Biochemist: A lone tryptophan sits among the aromatic side chains at this site on our target, the acetyl-CoA carboxylase alpha subunit. The design is an 85-residue helical minibinder.

The target sequence: MAQFEPGHLHIQRAALQPNDFSYDINLHYEVLHDASRGKYVHFNVEGHINDKPFKDEFDLDKNEWYNFASSADHIARRNGLPTTSVLSLSMHSHYDACFEDIRDRIGAQSGDAVSAEHLDPHG

The starting binder: DDDDEEELLEEVIEAFIIIGLRTYRRLKKAKDDPEERKKIKNEGYKLIGRLIKDAFPSLKDSKKRKKLLSVGKEIMEAVEKKANQ

The two are predicted to dock like this:
Amino acid sequence: MAQFEPGHLHIQRAALQPNDFSYDINLHYEVLHDASRGKYVHFNVEGHINDKPFKDEFDLDKNEWYNFASSADHIARRNGLPTTSVLSLSMHSHYDACFEDIRDRIGAQSGDAVSAEHLDPHG
Amino acid sequence: DDDDEEELLEEVIEAFIIIGLRTYRRLKKAKDDPEERKKIKNEGYKLIGRLIKDAFPSLKDSKKRKKLLSVGKEIMEAVEKKANQ
Repeated sequence: MAQFEPGHLHIQRAALQPNDFSYDINLHYEVLHDASRGKYVHFNVEGHINDKPFKDEFDLDKNEWYNFASSADHIARRNGLPTTSVLSLSMHSHYDACFEDIRDRIGAQSGDAVSAEHLDPHG
Repeated sequence: DDDDEEELLEEVIEAFIIIGLRTYRRLKKAKDDPEERKKIKNEGYKLIGRLIKDAFPSLKDSKKRKKLLSVGKEIMEAVEKKANQ
């Protein structure tokens, strides 16, 4: 089962029998801004595959993210996995939602973050 | 059945992408340490291999199995290539 909410993609499968396959994988992300690096995506990955836990935390700058996302999209298309949007790798909506959320946040936090006032113009 | 297998295939591929992201960044971080890069690469392949091996009993369609093997291999190859640049 995959579940998506803004900032969090969660992929999990419970074991149905004592020696069955299970996994629980969480991807948390934020788009941040650093005066020296500019915009970047901060990722937290954690979970387990059966009894093997893993955890890591890392950043990708804007160009690294787009290069990775483009490569992943290319791989999906080459293997006959349909995509309906730019940089989408998902035959399932959760991945598309995750990529679009990251893309929107990258755009909103550059010049658009300053422009967010007119998305919420309040008197 | 077939919808369940397609959902499993998609979820495992999403997991491959997450593992790929992690492996990519770790390889870039270890750019000056060939032995550490080898360990990082091997860990990535082991995680992907574990997912493939464990998914196969629930993923009976041979075309879906082949697709899973191909995507897992290609993600790791692309990650290695990109991290070496």

How do they meet?

Structural biologist: All structures and outcomes here are computed, so any statement about binding is a prediction from a modelled interface, not a measurement. Binder helix 1 lies across a hydrophobic surface that includes target Phe58, Trp65 and Phe68. Helix 2 meets target Phe21, and helix 3 reaches target Ile75 and Asn79. Each trial modifies the best design so far, the incumbent, and is judged against it.

Biochemist: What does E11D do in helix 1?

Structural biologist: It is predicted to stabilize the complex greatly and becomes the incumbent. Like the glutamate, Asp11 hydrogen-bonds to target Tyr23 and the backbone of Met1 and Ala2. It also rests against Tyr23, while binder Glu14 gains a hydrogen bond to the target's Tyr95 backbone. The shorter side chain may let the helix sit more snugly.

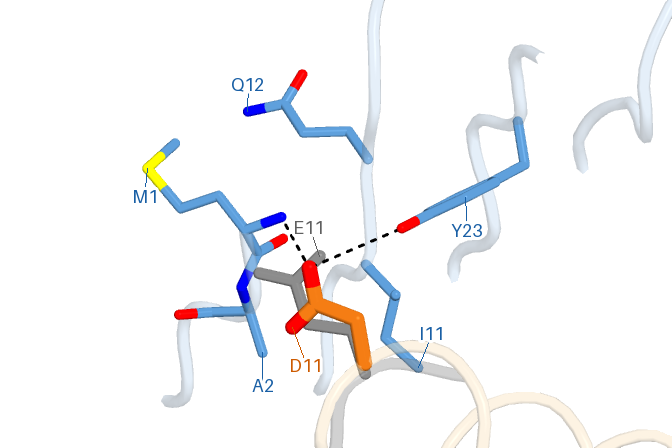
E11D, with the old side chain gray, the new one orange, and target Met1, Ala2, Ile11 and Tyr23 blue. Here and below, any dashes link polar atoms that lie close in one sampled model; the discussion ignores those that don't recur across predictions.

Biochemist: And K67R, in helix 3?

Structural biologist: That substitution is predicted to destabilize the complex, so Lys67 stays. Arginine keeps the charge but touches target Leu81 instead of Asn79. Contacts disappear elsewhere, including binder Val79 with target Phe68, suggesting that the bulkier group shifts the fit.

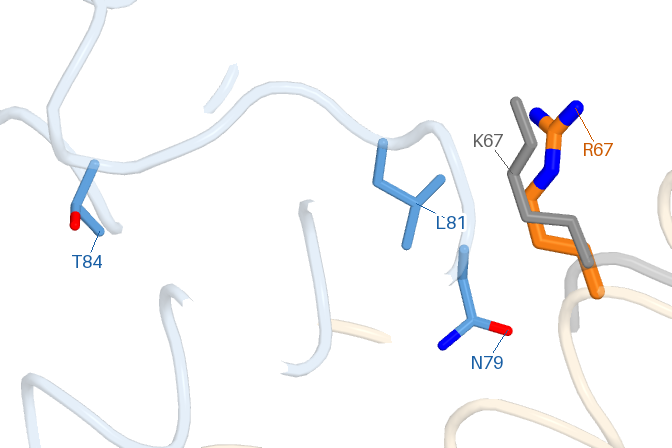
K67R beside target Asn79, Leu81 and Thr84.

Biochemist: How does L21M fare in helix 1?

Structural biologist: The prediction is strong destabilization, and Leu21 remains. Methionine keeps leucine's contacts with target Phe43, Phe58 and Phe68 and adds Leu60. However, binder Ile18 loses target Ile25, and binder Tyr24 loses its hydrogen bond to the target's Glu64 backbone. Branched leucine probably fits this aromatic pocket better than a longer, flexible chain.

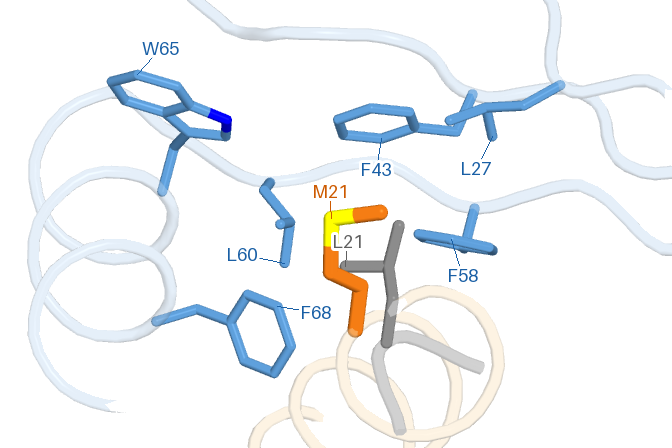
L21M among target Phe43, Phe58, Leu60 and Phe68.

Biochemist: What about E7P together with E10Y?

Structural biologist: The pair is predicted to destabilize the complex severely and is dropped. In the incumbent, Glu7 grazes target Met1, and Glu10 grazes target Ser93 and His94. The variant cannot be placed reliably, so its contacts are unknown. Proline could distort helix 1, but the substitutions' effects cannot be separated.

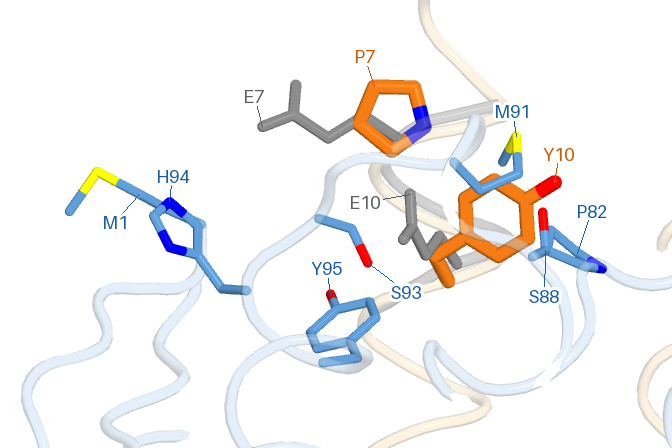
E7P and E10Y with target Met1, Ser93 and His94.

Biochemist: And E6A, early in the same helix?

Structural biologist: It is predicted to destabilize the complex, so Glu6 is kept. Neither side chain touches the target consistently, although binder Glu14 loses its bond to the target's Tyr95 backbone. The local contacts do not explain this result.

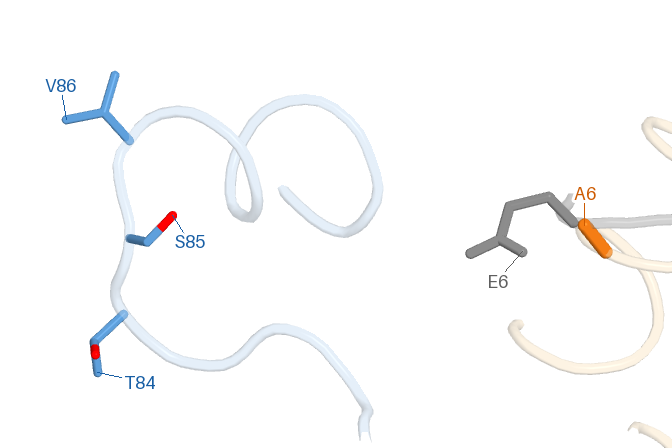
E6A with target Thr84, Ser85 and Val86.

Biochemist: What happens with D11I?

Structural biologist: A large destabilization is predicted, and Asp11 stays. No dependable arrangement of the complex emerges. Isoleucine's side chain cannot reproduce aspartate's hydrogen bonds to target Met1, Ala2 and Tyr23, so it probably removes a polar anchor.

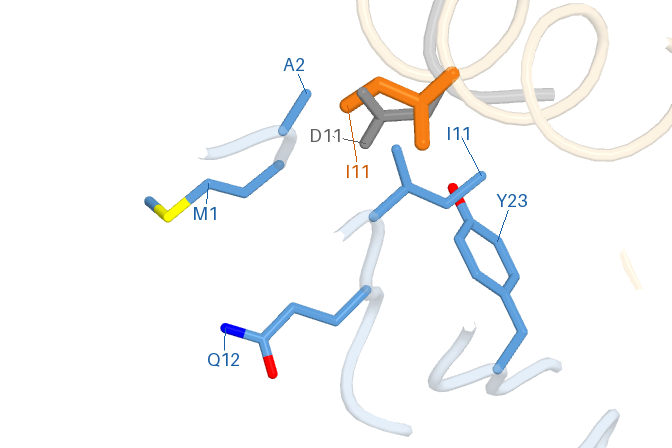
D11I beside target Met1, Ala2, Ile11 and Tyr23.

Biochemist: How about K82L, near the end of helix 3?

Structural biologist: This one is predicted to stabilize the complex and is carried forward. Lysine's hydrogen bond to target Asn67 goes, but leucine still leans on that residue. Binder Leu21 gains contact with target Trp65, while binder Tyr24 loses its bond to the target's Glu64 backbone. Improved packing may outweigh the lost hydrogen bonds.

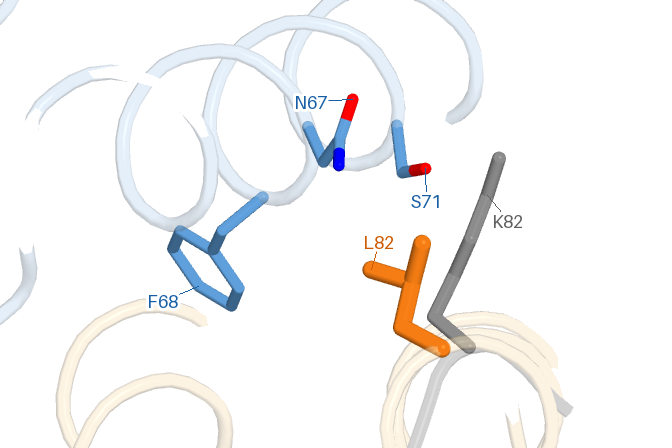
K82L near target Asn67, Phe68 and Ser71.

Biochemist: What does L9Y do in helix 1?

Structural biologist: It is predicted to stabilize the complex and joins the incumbent. Leu9 has no consistent partner, whereas tyrosine hydrogen-bonds to the backbone of target Asn79. Its reach and hydroxyl plausibly compensate for losses elsewhere, including binder Glu74's hydrogen bond to that same asparagine.

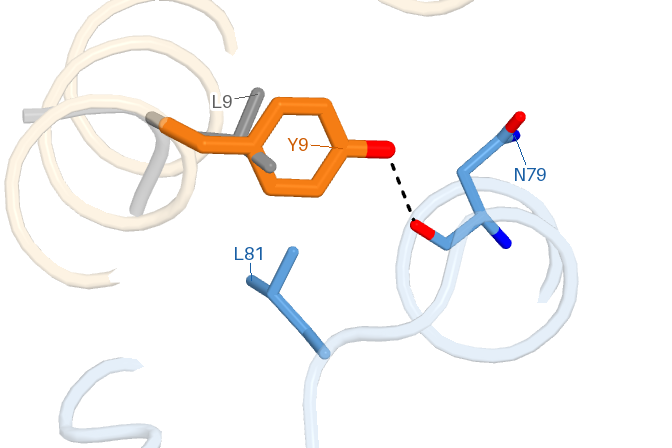
L9Y alongside target Asn79 and Leu81.

Biochemist: And G20A, further along that helix?

Structural biologist: Predicted stability is about the same, so Gly20 remains. Glycine only brushes target Phe68, and alanine's methyl group makes fuller contact, apparently too small a gain to matter.

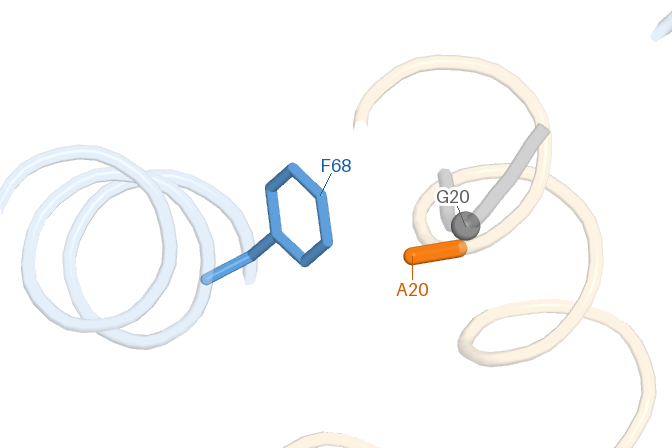
G20A next to target Phe68.

Biochemist: What comes of E7V?

Structural biologist: It is predicted to destabilize the complex sharply and is discarded. Both side chains lie against target Met1, so the contacts offer no explanation. Losing the charge, or valine's poorer helix propensity, might contribute.

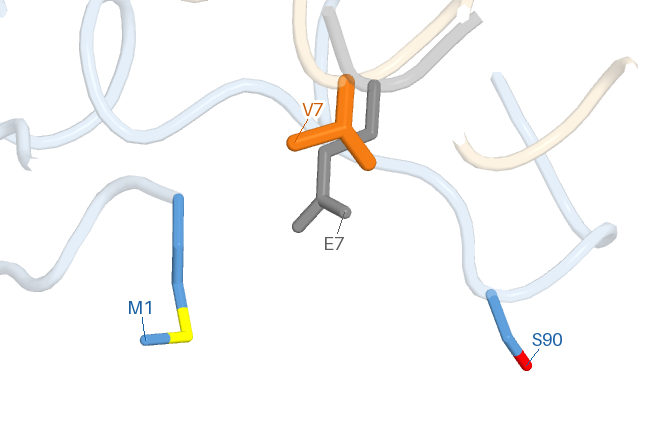
E7V with target Met1 and Ser90.

Biochemist: And E14A, in the middle of helix 1?

Structural biologist: Destabilization is predicted, leaving Glu14 in place. Glutamate lies against target His94 and Tyr95 and hydrogen-bonds to their backbone, whereas alanine merely skims target Ile11. New contacts elsewhere, such as binder Lys67 with target Asn79, seem unable to replace those bonds.

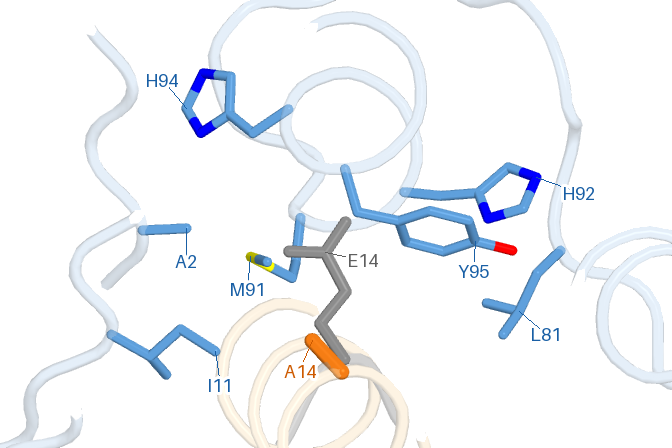
E14A among target Ile11, His94 and Tyr95.

Biochemist: What about combining E10K and E43D?

Structural biologist: Together they leave predicted stability essentially unchanged, and neither is kept. Lys10 retains glutamate's contact with target Leu81 and adds a hydrogen bond to target Thr83. Binder position 43, in helix 2, has no lasting target contact either way. The charge reversal appears tolerated, at least in this pairing.

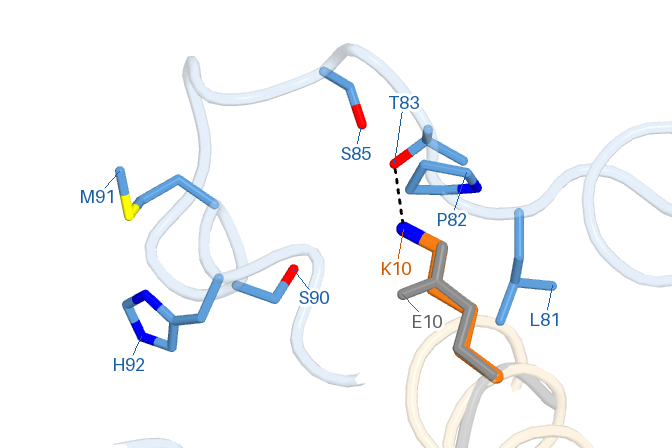
E10K near target Leu81 and Thr83.

Biochemist: And R25K with S58K?

Structural biologist: The pair is predicted to stabilize the complex, and both enter the incumbent. In helix 1, Lys25 preserves arginine's contacts with target Phe58, Leu60 and the Asp59 backbone, adding a salt bridge to target Glu64. In helix 2, Ser58 hardly reaches target Arg13, while Lys58 lies against target Arg13 and Phe21 and pairs with Asp20. The new salt bridges may outweigh repulsion from Arg13, but neither substitution can be credited alone.

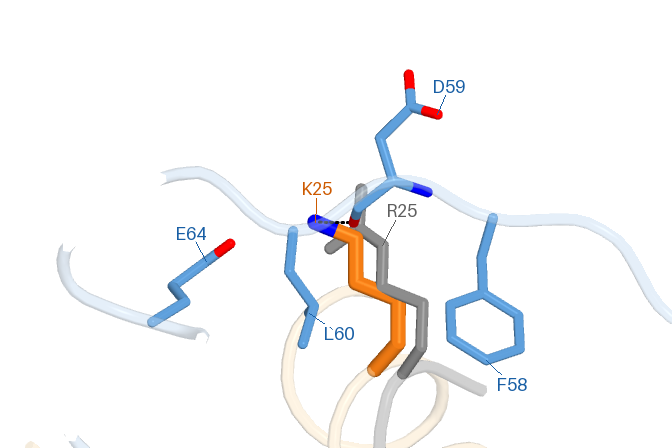
R25K beside target Phe58, Asp59, Leu60 and Glu64.

Biochemist: How does I18R fare in helix 1?

Structural biologist: It is predicted to destabilize the complex greatly, so Ile18 stays. Isoleucine nestles among target Ile25, Leu27 and Val45, and the variant has no trustworthy placement. Burying a long, charged side chain against those hydrophobic strand residues would probably be costly.

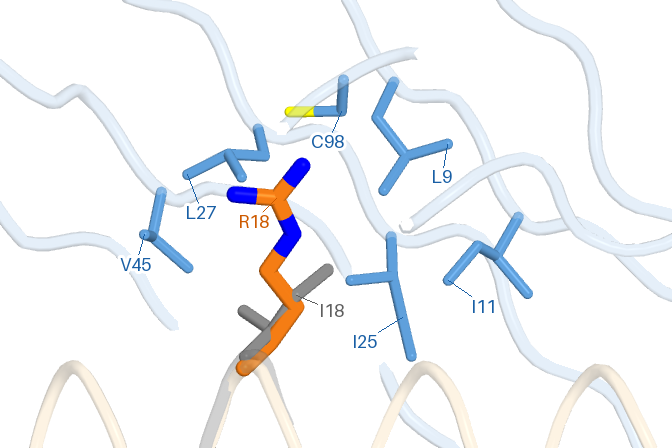
I18R laid onto the earlier design's pose, with target Ile25, Leu27 and Val45.

Biochemist: What about I13V, in the same helix?

Structural biologist: The prediction shows little change, and the incumbent keeps Ile13. Either side chain touches target Leu81, and binder Glu74 regains its hydrogen bond to target Asn79. A slightly smaller hydrophobic residue seems sufficient here.

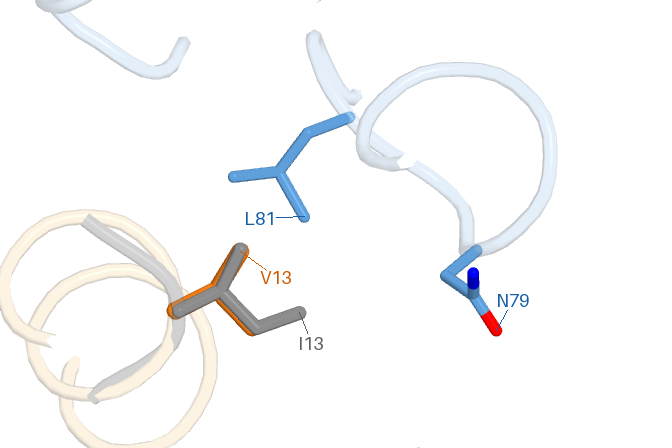
I13V with target Asn79 and Leu81.

Biochemist: And A15S together with L82F?

Structural biologist: They are predicted to destabilize the complex and are set aside. In helix 1, Ser15 grazes target Ile11 and Ile25 as alanine does. Phe82 meets target Ser71 instead of Asn67, while binder Leu21 loses target Trp65 and binder Glu10 loses target Thr83. A hydroxyl near hydrophobic residues, the larger ring, or both could be responsible.

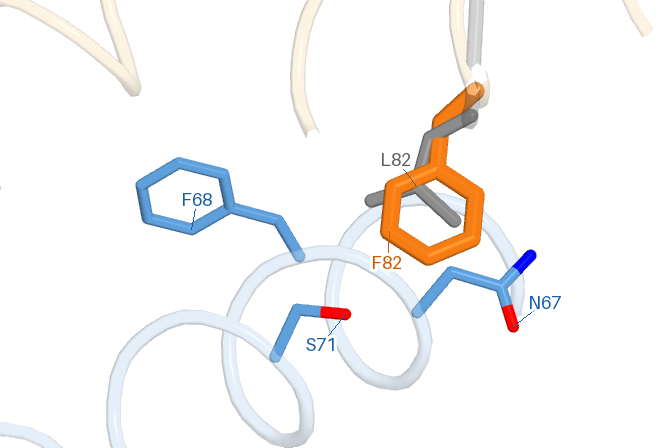
L82F near target Asn67, Phe68 and Ser71.

Biochemist: What does D54S do in helix 2?

Structural biologist: It is predicted to be roughly neutral, so Asp54 remains. Serine preserves the contact with target Phe21 and the hydrogen bond to target Asn50, suggesting that this role needs no charge. Elsewhere, binder Arg50 reaches target Ile49, and binder Lys46 approaches the similarly charged target Lys52.

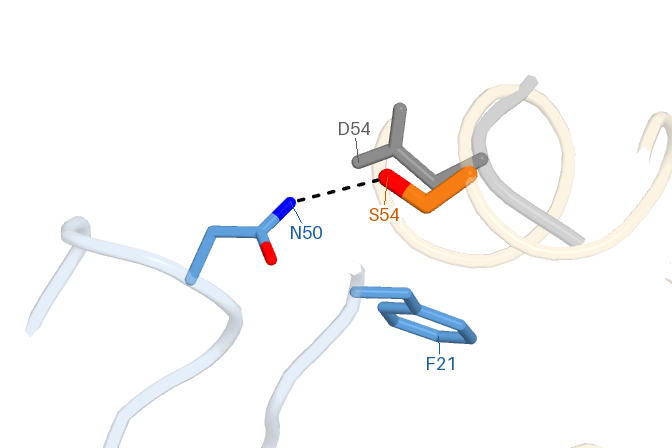
D54S beside target Phe21 and Asn50.

Biochemist: And I75L, in helix 3?

Structural biologist: Predicted stability holds about level, and the substitution is not adopted. The binder's isoleucine touches the target's own Ile75, and leucine also reaches target Ala72. Helix 2 gains contacts while binder Leu8 loses target Phe21, so the changes may offset each other.

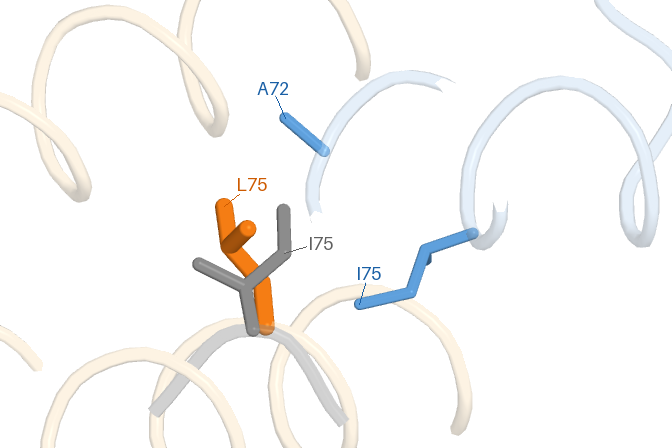
I75L with target Ala72 and Ile75.

Biochemist: Which design comes out best overall?

Structural biologist: The one carrying L9Y, E11D, R25K, S58K and K82L. Its interface is modelled with confidence, and its complex is predicted to be far more stable than the starting one.

Its sequence: DDDDEEELYEDVIEAFIIIGLRTYKRLKKAKDDPEERKKIKNEGYKLIGRLIKDAFPKLKDSKKRKKLLSVGKEIMEAVEKLANQ

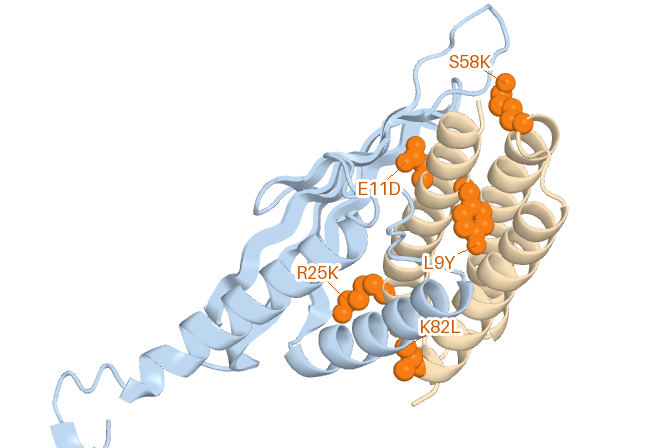
The whole final complex, with the target pale blue, the binder pale orange, and side chains that differ from the start as orange spheres.

Biochemist: So what does this target want from a binder?

Structural biologist: The predictions favor a helix 1 with a hydrophobic centre and polar anchors on either side. Binder Ile17, Ile18 and Leu21 cover the target's aliphatic and aromatic surface, with branched, nonpolar side chains favored at 18 and 21. At binder position 11, short aspartate outperforms both glutamate and isoleucine, while Glu14 and Tyr9 have the reach to hydrogen-bond to the target's backbone.

Around that core, the models favor positive binder residues facing target acids: Arg22 and Arg26 at Asp56, Lys25 and Lys28 at Glu64, and Lys58 at Asp20, although the gain from Lys25 and Lys58 is seen only jointly. Leucine is favored over lysine at binder position 82, and positions 13, 20, 54 and 75 tolerate the modest changes tried.

The predictions argue against arginine at binder position 18, methionine at 21, arginine at 67, and removing the hydrogen-bonding groups at 11 or 14. They also favor keeping binder Glu6 and Glu7, even though their contacts give little sign that they matter.